The target was a DUF732 domain-containing protein from Mycobacteriaceae, and the sequence used may be just one domain of it. The site approached by the binder, a nanobody, consisted of two helical stretches and the loops beside them.

Target sequence: MTRTRRTVAVAMVAAGLSVFGSAAYAHADTTPDEKFTAAVTALGIPLAPNTDVPAVGHRVCDMLTAALKANAVNPVPAVRGVVTTLENTGMKREQAGGLVKASVAVYCPQHGRFVGR

Starting nanobody: AVQLQASGGGFVQPGGSLRLSCAASGFTKSINGMGWFRQAPGKEREFVSAINVLLGYTYYADSVKGRFTISRDNSKNTVYLQMNSLRAEDTATYYCAALKRIKGERISESDVDYWGQGTQVTVSS

The two are predicted to dock like this:
Amino acid sequence: MTRTRRTVAVAMVAAGLSVFGSAAYAHADTTPDEKFTAAVTALGIPLAPNTDVPAVGHRVCDMLTAALKANAVNPVPAVRGVVTTLENTGMKREQAGGLVKASVAVYCPQHGRFVGR
Amino acid sequence: AVQLQASGGGFVQPGGSLRLSCAASGFTKSINGMGWFRQAPGKEREFVSAINVLLGYTYYADSVKGRFTISRDNSKNTVYLQMNSLRAEDTATYYCAALKRIKGERISESDVDYWGQGTQVTVSS
Repeated sequence: MTRTRRTVAVAMVAAGLSVFGSAAYAHADTTPDEKFTAAVTALGIPLAPNTDVPAVGHRVCDMLTAALKANAVNPVPAVRGVVTTLENTGMKREQAGGLVKASVAVYCPQHGRFVGR
Repeated sequence: AVQLQASGGGFVQPGGSLRLSCAASGFTKSINGMGWFRQAPGKEREFVSAINVLLGYTYYADSVKGRFTISRDNSKNTVYLQMNSLRAEDTATYYCAALKRIKGERISESDVDYWGQGTQVTVSS
């Protein structure tokens, strides 16, 4: 009369959690923002707590777009200038270069030919 | 060139609050820091607060920690200084500052690339 309750509860717990967990990992295709945040973390760039990390990438793209417009004939000074501007925020040159590459790869791929991607 | 327009100064009683604003215009993409200095009569101009506009770090003089908060409008080149629990010793001319380089926590007048006009803050009974 009441023995069906046990079977339903056990099946729901075991099947749902295990399979759903696997689906969550298969569904773990990273968003652009997650890819960018991981790249920033891997570069070791110190960010203030609660910083909007994707906004950093968009701002780097804006800097690069503006610099390329100002140097339409020769993009090398434009890219170098953005790297220098980022160094002026306190990061190392290697970090600044990596941040530019990551920002372009994720948010402004139209600039990819100018940054080695 | 960068132009800085400061506003929001005024007269307030001790314990009161004021909010200063500083809007930047011109070639602002090269600016990595914005902030505030102040000068009381007969004193040297001193650092108050600054923000790293890319990395989000904020910096405060010891005399204002816990009472003043610097913030930035993400949609504009504008920074704000919220000044709470104001005291007579906060009376000064407040100057907005913009920095091309903001690499460390010690910020002095020599680090400033562009100055705004001063706005007067007077805290008195």

Residues are numbered sequentially along each chain, not by an antibody scheme. On the target, a loop from Ile45 to Thr51 offered nonpolar side chains and exposed backbone. One helix carried Val56, Arg59 and Met63, while another carried Thr85 to Thr89 and led into Gly90 and Met91.

All structures and binding outcomes here were computed predictions, not experimental measurements. Each step altered the best design so far, called the baseline, and was compared with it.

The first step combined Leu55→Phe in the binder's CDR2 loop with Ile102→Glu in CDR3. Leu55 had rested against target Leu47 and Thr89 and shared a backbone hydrogen bond with Ala48, while Ile102 had made a similar bond with target Asn88. The variant ranked lower. It could not be placed reliably on the target, so there were no new contacts to explain the result.

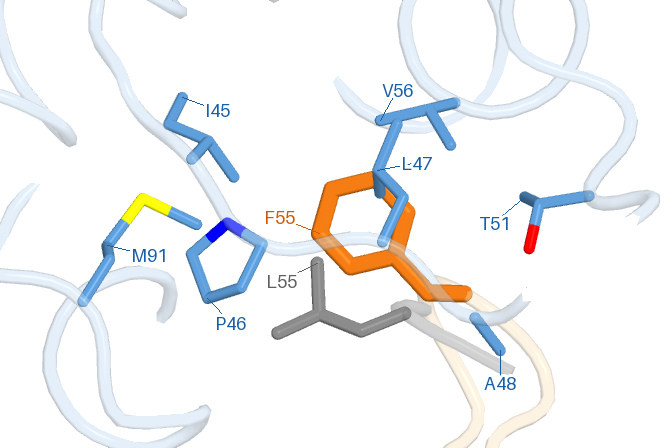
Leu55→Phe is laid onto the earlier design's pose, with the old side chain gray, the new one orange and target residues, including Leu47, Ala48 and Val56, blue. The close-ups each come from a single predicted structure, whose polar contacts are dashed; some don't hold up in repeat predictions, and the text doesn't count them.

Next came Lys29→Asp in CDR1 and Val53→Leu in CDR2. Lys29 had only grazed target Arg59, Asp62, Met63 and Thr85, and Val53 had brushed Arg59. This pair was far superior by the score and became the baseline. The backbone of Asp29 hydrogen-bonded to target Arg59, Leu53 made no lasting contact, and the binder's framework Arg72 no longer sat close to that arginine. Less positive charge around Arg59 plausibly eased repulsion, although neither change was tested alone.

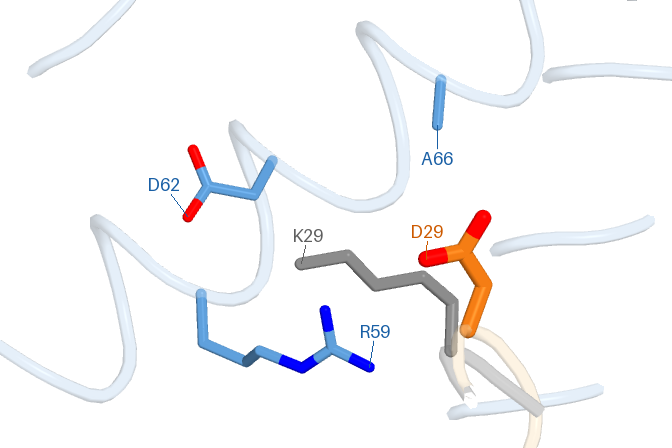
Lys29→Asp is shown with target Arg59, Asp62 and Ala66.

The third step paired Leu55→Phe with Tyr57→Trp. In the new baseline, the backbone of Leu55 also bonded to target Thr51, and Tyr57 lay across target Pro46, Leu47 and Ala48, hydrogen-bonding to the backbone of the first two. The calculation strongly disfavored the variant. Phe55 reached target Val56, Thr89, Met91 and Leu99 but lacked leucine's backbone bonds, and Trp57 kept only tyrosine's packing. Binder Asn32 and Lys103 lost contacts as well. The larger rings may have pushed CDR2 out of register with the target loop.

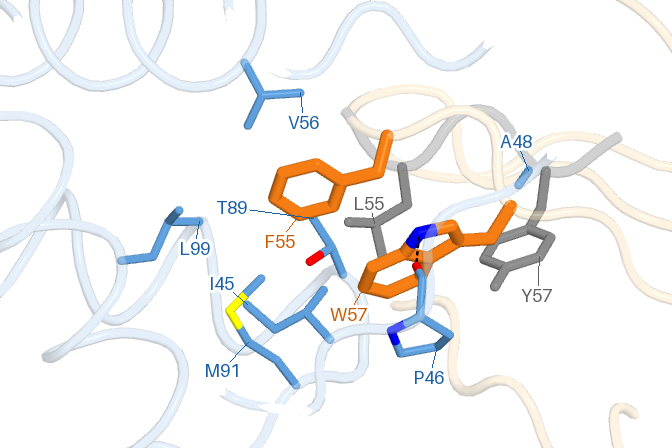
Leu55→Phe and Tyr57→Trp appear among target Pro46, Ala48, Val56, Thr89, Met91 and Leu99.

Leu55→Pro and Lys103→Ile followed, replacing the leucine bonded to the target loop and a lysine that leaned on target Asn88 and Gly90. Together they were predicted to be very harmful, and no dependable complex emerged. Proline has no amide hydrogen and restricts the backbone, which could have disturbed the pairing with target Ala48.

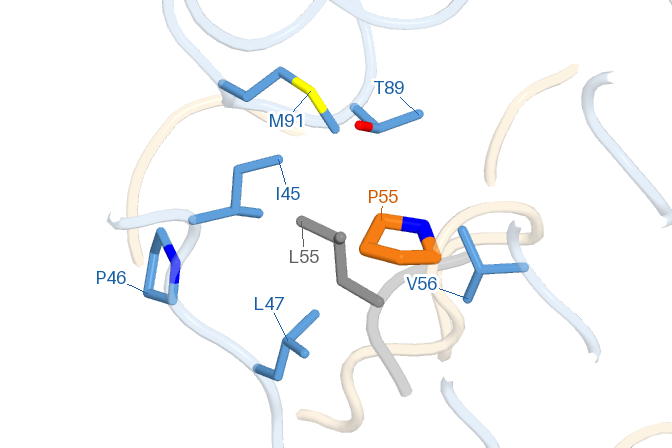
Leu55→Pro is drawn beside target Pro46, Leu47, Val56 and Thr89.

The fifth step made Arg101→Glu and Ile102→Phe. Both original residues had held target Asn88, Arg101 through packing and a hydrogen bond, and Ile102 backbone to backbone. The design ranked far lower. Neither replacement kept a steady contact, and the losses extended to the bond between binder Asp29 and target Arg59. Releasing CDR3 from Asn88 probably loosened the rest of the interface.

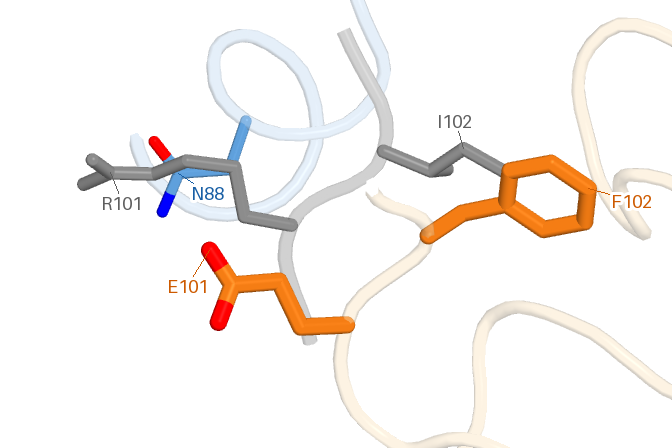
Arg101→Glu and Ile102→Phe are shown with target Asn88.

In the sixth step, Leu55→Tyr and Ile102→Thr altered the residues whose backbones paired with target Ala48 and Asn88, respectively. The result was far inferior by the score. With no trustworthy placement, the cause stayed uncertain, though tyrosine's bulk and threonine's smaller, more polar side chain were both candidates.

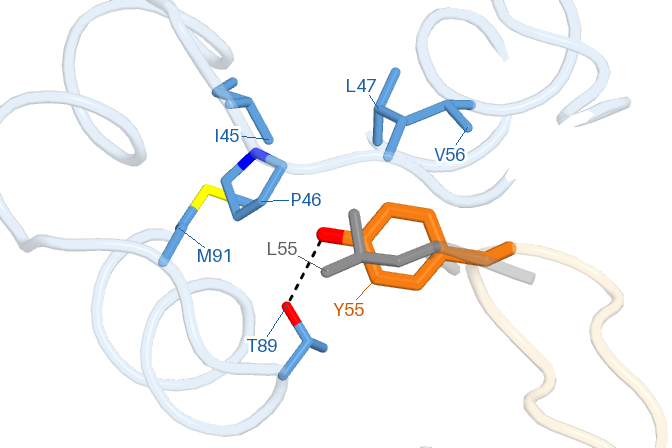
Leu55→Tyr appears with target Ile45, Leu47, Val56, Thr89 and Met91.

The seventh step joined Leu55→Phe to Arg101→Lys. The leucine had sat between target Leu47 and Thr89, and the arginine had bonded to target Asn88. The combination was predicted to be strongly deleterious, and its position on the target was unresolved. Since lysine preserved the charge and much of the length of arginine, the aromatic ring seemed the likelier cause.

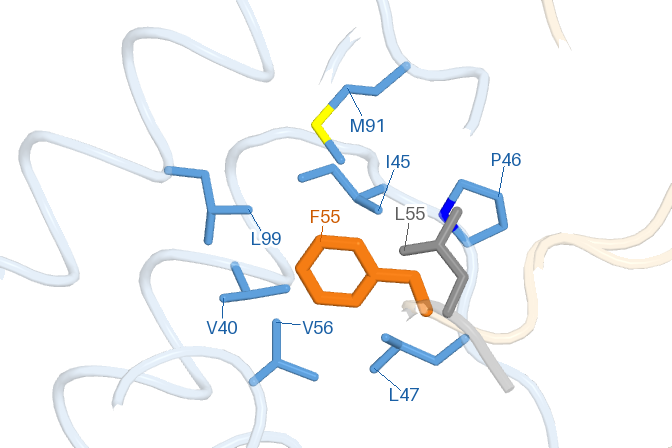
Leu55→Phe is seen near target Val40, Ile45, Leu47, Met91 and Leu99.

The same positions, facing the target loop and target Asn88, then received Leu55→Ile and Arg101→Ser. This variant ranked far below the baseline. Ile55 touched target Val56 and Thr89, Ser101 had no stable partner, and the whole nanobody shifted. Binder Gly56 took over the backbone bond to target Ala48, and binder Thr58 and Tyr59 gained contacts, but CDR1 lost its bonds to target Arg59 and Thr85. The new contacts apparently did not make up for those surrendered.

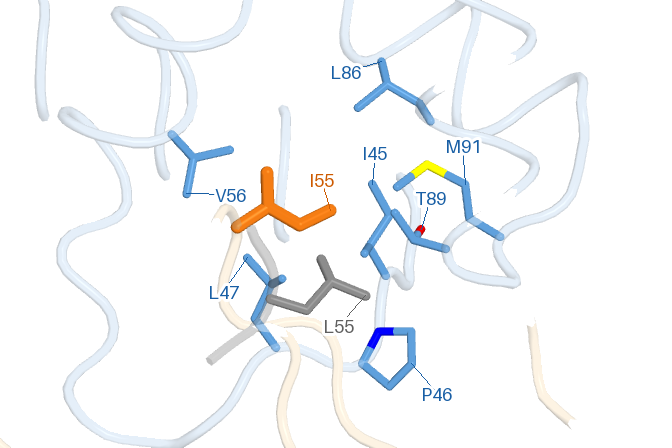
Leu55→Ile is shown among target Leu47, Val56, Leu86, Thr89 and Met91.

The ninth step tried Leu55→Phe with Tyr57→Ser, at two residues that had both packed against the target loop and bonded to its backbone. It was heavily disfavored by the calculation and gave no reliable binding geometry. Serine kept a hydroxyl but lacked tyrosine's reach and flat surface, which may have compounded any crowding from phenylalanine.

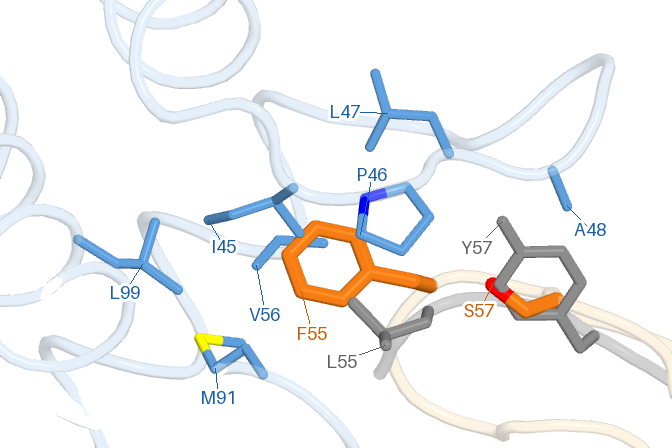
Leu55→Phe and Tyr57→Ser are drawn with target Pro46, Leu47, Ala48 and Val56.

Asp29→Glu and Arg101→Pro came next, where the old residues had hydrogen-bonded to target Arg59 and Asn88, respectively. By the score, the design was greatly inferior. Glu29 lay against target Asp62 and Ala66 instead, and Pro101 still touched Asn88 without bonding to it. Binder Ile31, Leu53 and Leu54 gained contacts, but Asn32 lost its hold on target Thr85 and Thr89, and Ile102 lost its backbone bond. Proline may have distorted CDR3, and glutamate may have brought like charges together at target Asp62.

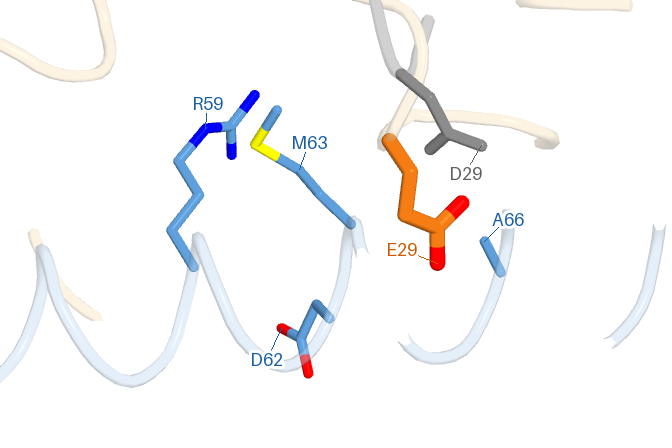
Asp29→Glu appears beside target Arg59, Asp62, Met63 and Ala66.

The eleventh step introduced Asn52→Glu and Tyr57→Arg. Asn52 had hydrogen-bonded to the backbone of target Thr89, and Tyr57 had covered target Pro46 to Ala48. The pair was predicted to be highly deleterious, with no credible placement to inspect. Glutamate cannot normally donate a hydrogen bond as asparagine does, and both new charges may have been costly to bury.

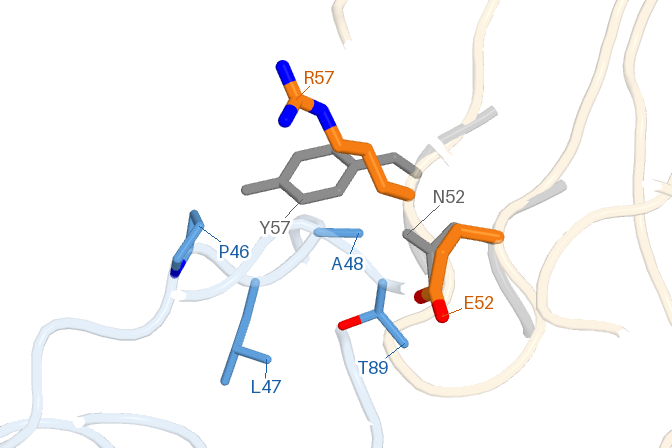
Asn52→Glu and Tyr57→Arg are shown with target Pro46, Leu47, Ala48 and Thr89.

The twelfth step made Asn32→Phe and Leu55→Met. Asn32 had bonded to the backbone of target Thr85, and both old residues had touched target Thr89. The changes were predicted to be roughly neutral and were not carried forward. Phe32 traded the hydrogen bond for packing across target Arg59, Met63, Thr85 and Thr89. Met55 contacted target Pro46, Leu47, Thr89 and Gly90 and preserved the backbone bond to Ala48. Flexible methionine seemed able to fit leucine's space, although a gain at one position could have hidden a loss at the other.

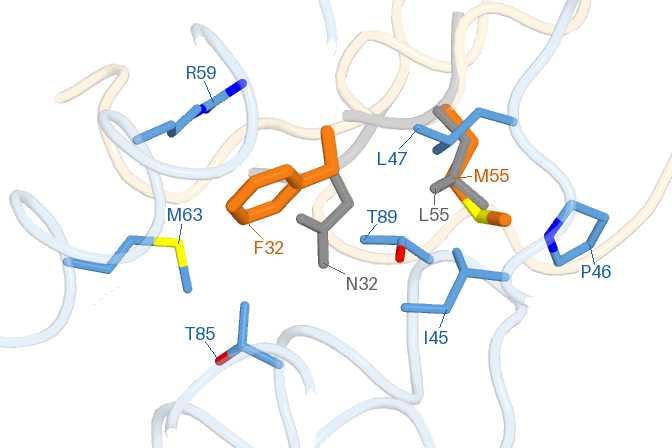
Asn32→Phe and Leu55→Met appear with target Pro46, Leu47, Arg59, Met63, Thr85 and Thr89.

Lys100→Gln and Arg101→Lys were then made in CDR3. Lys100 had scarcely reached target Asn88, whereas Arg101 had packed against it and bonded to it. The variant ranked higher and became the baseline, with Asp29 and Leu53 retained. Gln100 remained marginal, and Lys101 kept the packing without the hydrogen bond. These contacts did not explain the gain, but they suggested that arginine's bond was dispensable.

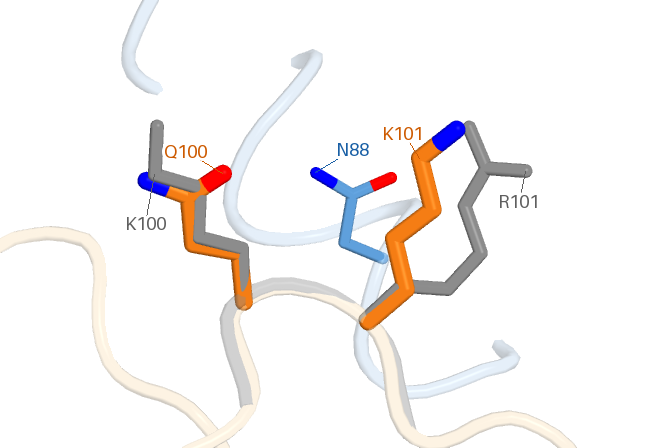
Lys100→Gln and Arg101→Lys are drawn next to target Asn88.

The fourteenth step combined Asn52→Thr and Leu55→Val, replacing the asparagine bonded to target Thr89 and the leucine bonded to target Ala48 and Thr51. The calculation disfavored it by a wide margin and settled on no convincing complex. Both new side chains were shorter and branched next to the backbone, so they may have fallen short of their partners.

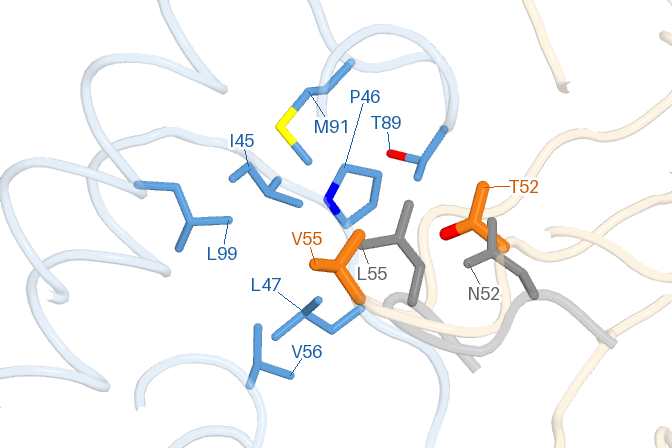
Asn52→Thr and Leu55→Val are seen with target Leu47, Val56, Thr89 and Met91.

In the fifteenth step the changes were Ser30→Ile and Ile102→Val. Ser30 had lightly touched target Thr85, and Ile102 had paired with the backbone of target Asn88. The design ranked much lower. Ile30 found no steady contact and Val102 kept the backbone bond, but neighboring Lys103 came away from target Asn88 and Gly90. That loss may have mattered, though it could not be traced to either change alone.

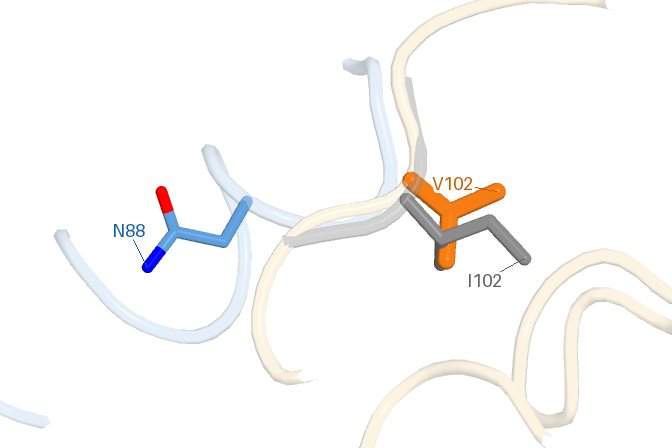
Ile102→Val is shown beside target Asn88.

The sixteenth step placed Asp29→Glu and Asn32→His in CDR1, where the old residues had bonded to target Arg59 and Thr85, respectively. The predicted effect was very harmful. Glu29 merely skimmed target Ala66, while His32 bonded to target Arg59 and packed against Met63, Thr85 and Thr89. Binder Leu55 exchanged target Thr89 for Gly90, which binder Lys103 no longer touched. As in the earlier glutamate variant, position 29 lost its bond to Arg59, suggesting that length mattered as well as charge.

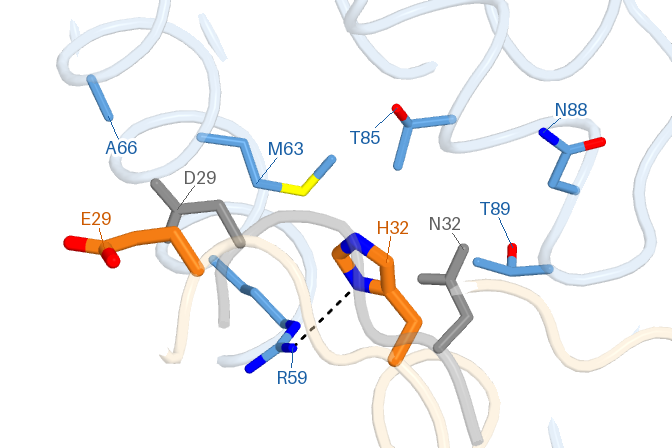
Asp29→Glu and Asn32→His appear among target Arg59, Met63, Ala66, Thr85 and Thr89.

The seventeenth step paired Ser30→Phe with Leu55→Phe. The serine had made only glancing contact with target Thr85, and the leucine had nestled against target Leu47 and Thr89. This variant was far inferior by the score and could not be positioned with confidence. Every design with an aromatic ring at position 55 had ranked lower, which pointed to a poor fit, although that change was never isolated.

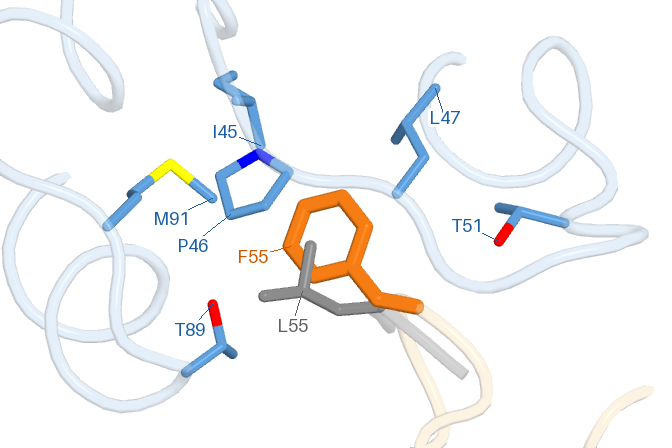
Leu55→Phe is drawn with target Pro46, Leu47, Thr51, Thr89 and Met91.

The best design overall came from the thirteenth step and carried Lys29→Asp, Val53→Leu, Lys100→Gln and Arg101→Lys. It ranked far higher than the start, and its interface was predicted with moderate confidence.

Final nanobody: AVQLQASGGGFVQPGGSLRLSCAASGFTDSINGMGWFRQAPGKEREFVSAINLLLGYTYYADSVKGRFTISRDNSKNTVYLQMNSLRAEDTATYYCAALQKIKGERISESDVDYWGQGTQVTVSS

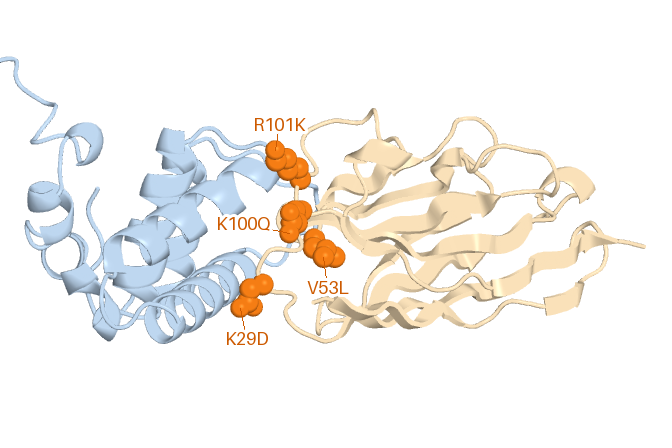
The whole final complex is shown with the target pale blue, the binder pale orange and the side chains that differ from the start as orange spheres.

Taken together, the predictions favored an interface centered on CDR2. Binder Leu54 lay against target Val56, Arg59 and Thr89, Asn52 bonded to the backbone of Thr89, and Tyr57 supplied a ring and a hydroxyl to the target loop. Position 55 suited leucine, or perhaps methionine, a nonpolar side chain that left the backbone paired with target Ala48. In CDR1, the favored design had a short acid at position 29 near target Arg59, and Asn32 bonded to target Thr85, with phenylalanine a possible alternative. CDR3 held target Asn88 through the backbone of Ile102, flanked by long, positively charged side chains at 101 and 103.

The calculation disfavored designs with aromatic, beta-branched or proline residues at binder position 55, glutamate at 29, or glutamate, serine or proline at 101, as well as those with bulky nonpolar residues at 30 or replacements for Asn52, Tyr57, Ile102 or Lys103. Because the changes came in pairs, each of these preferences remained an inference. Their common theme was that the predictions favored side chains that fitted the site while leaving the hydrogen bonds to the target's backbone intact.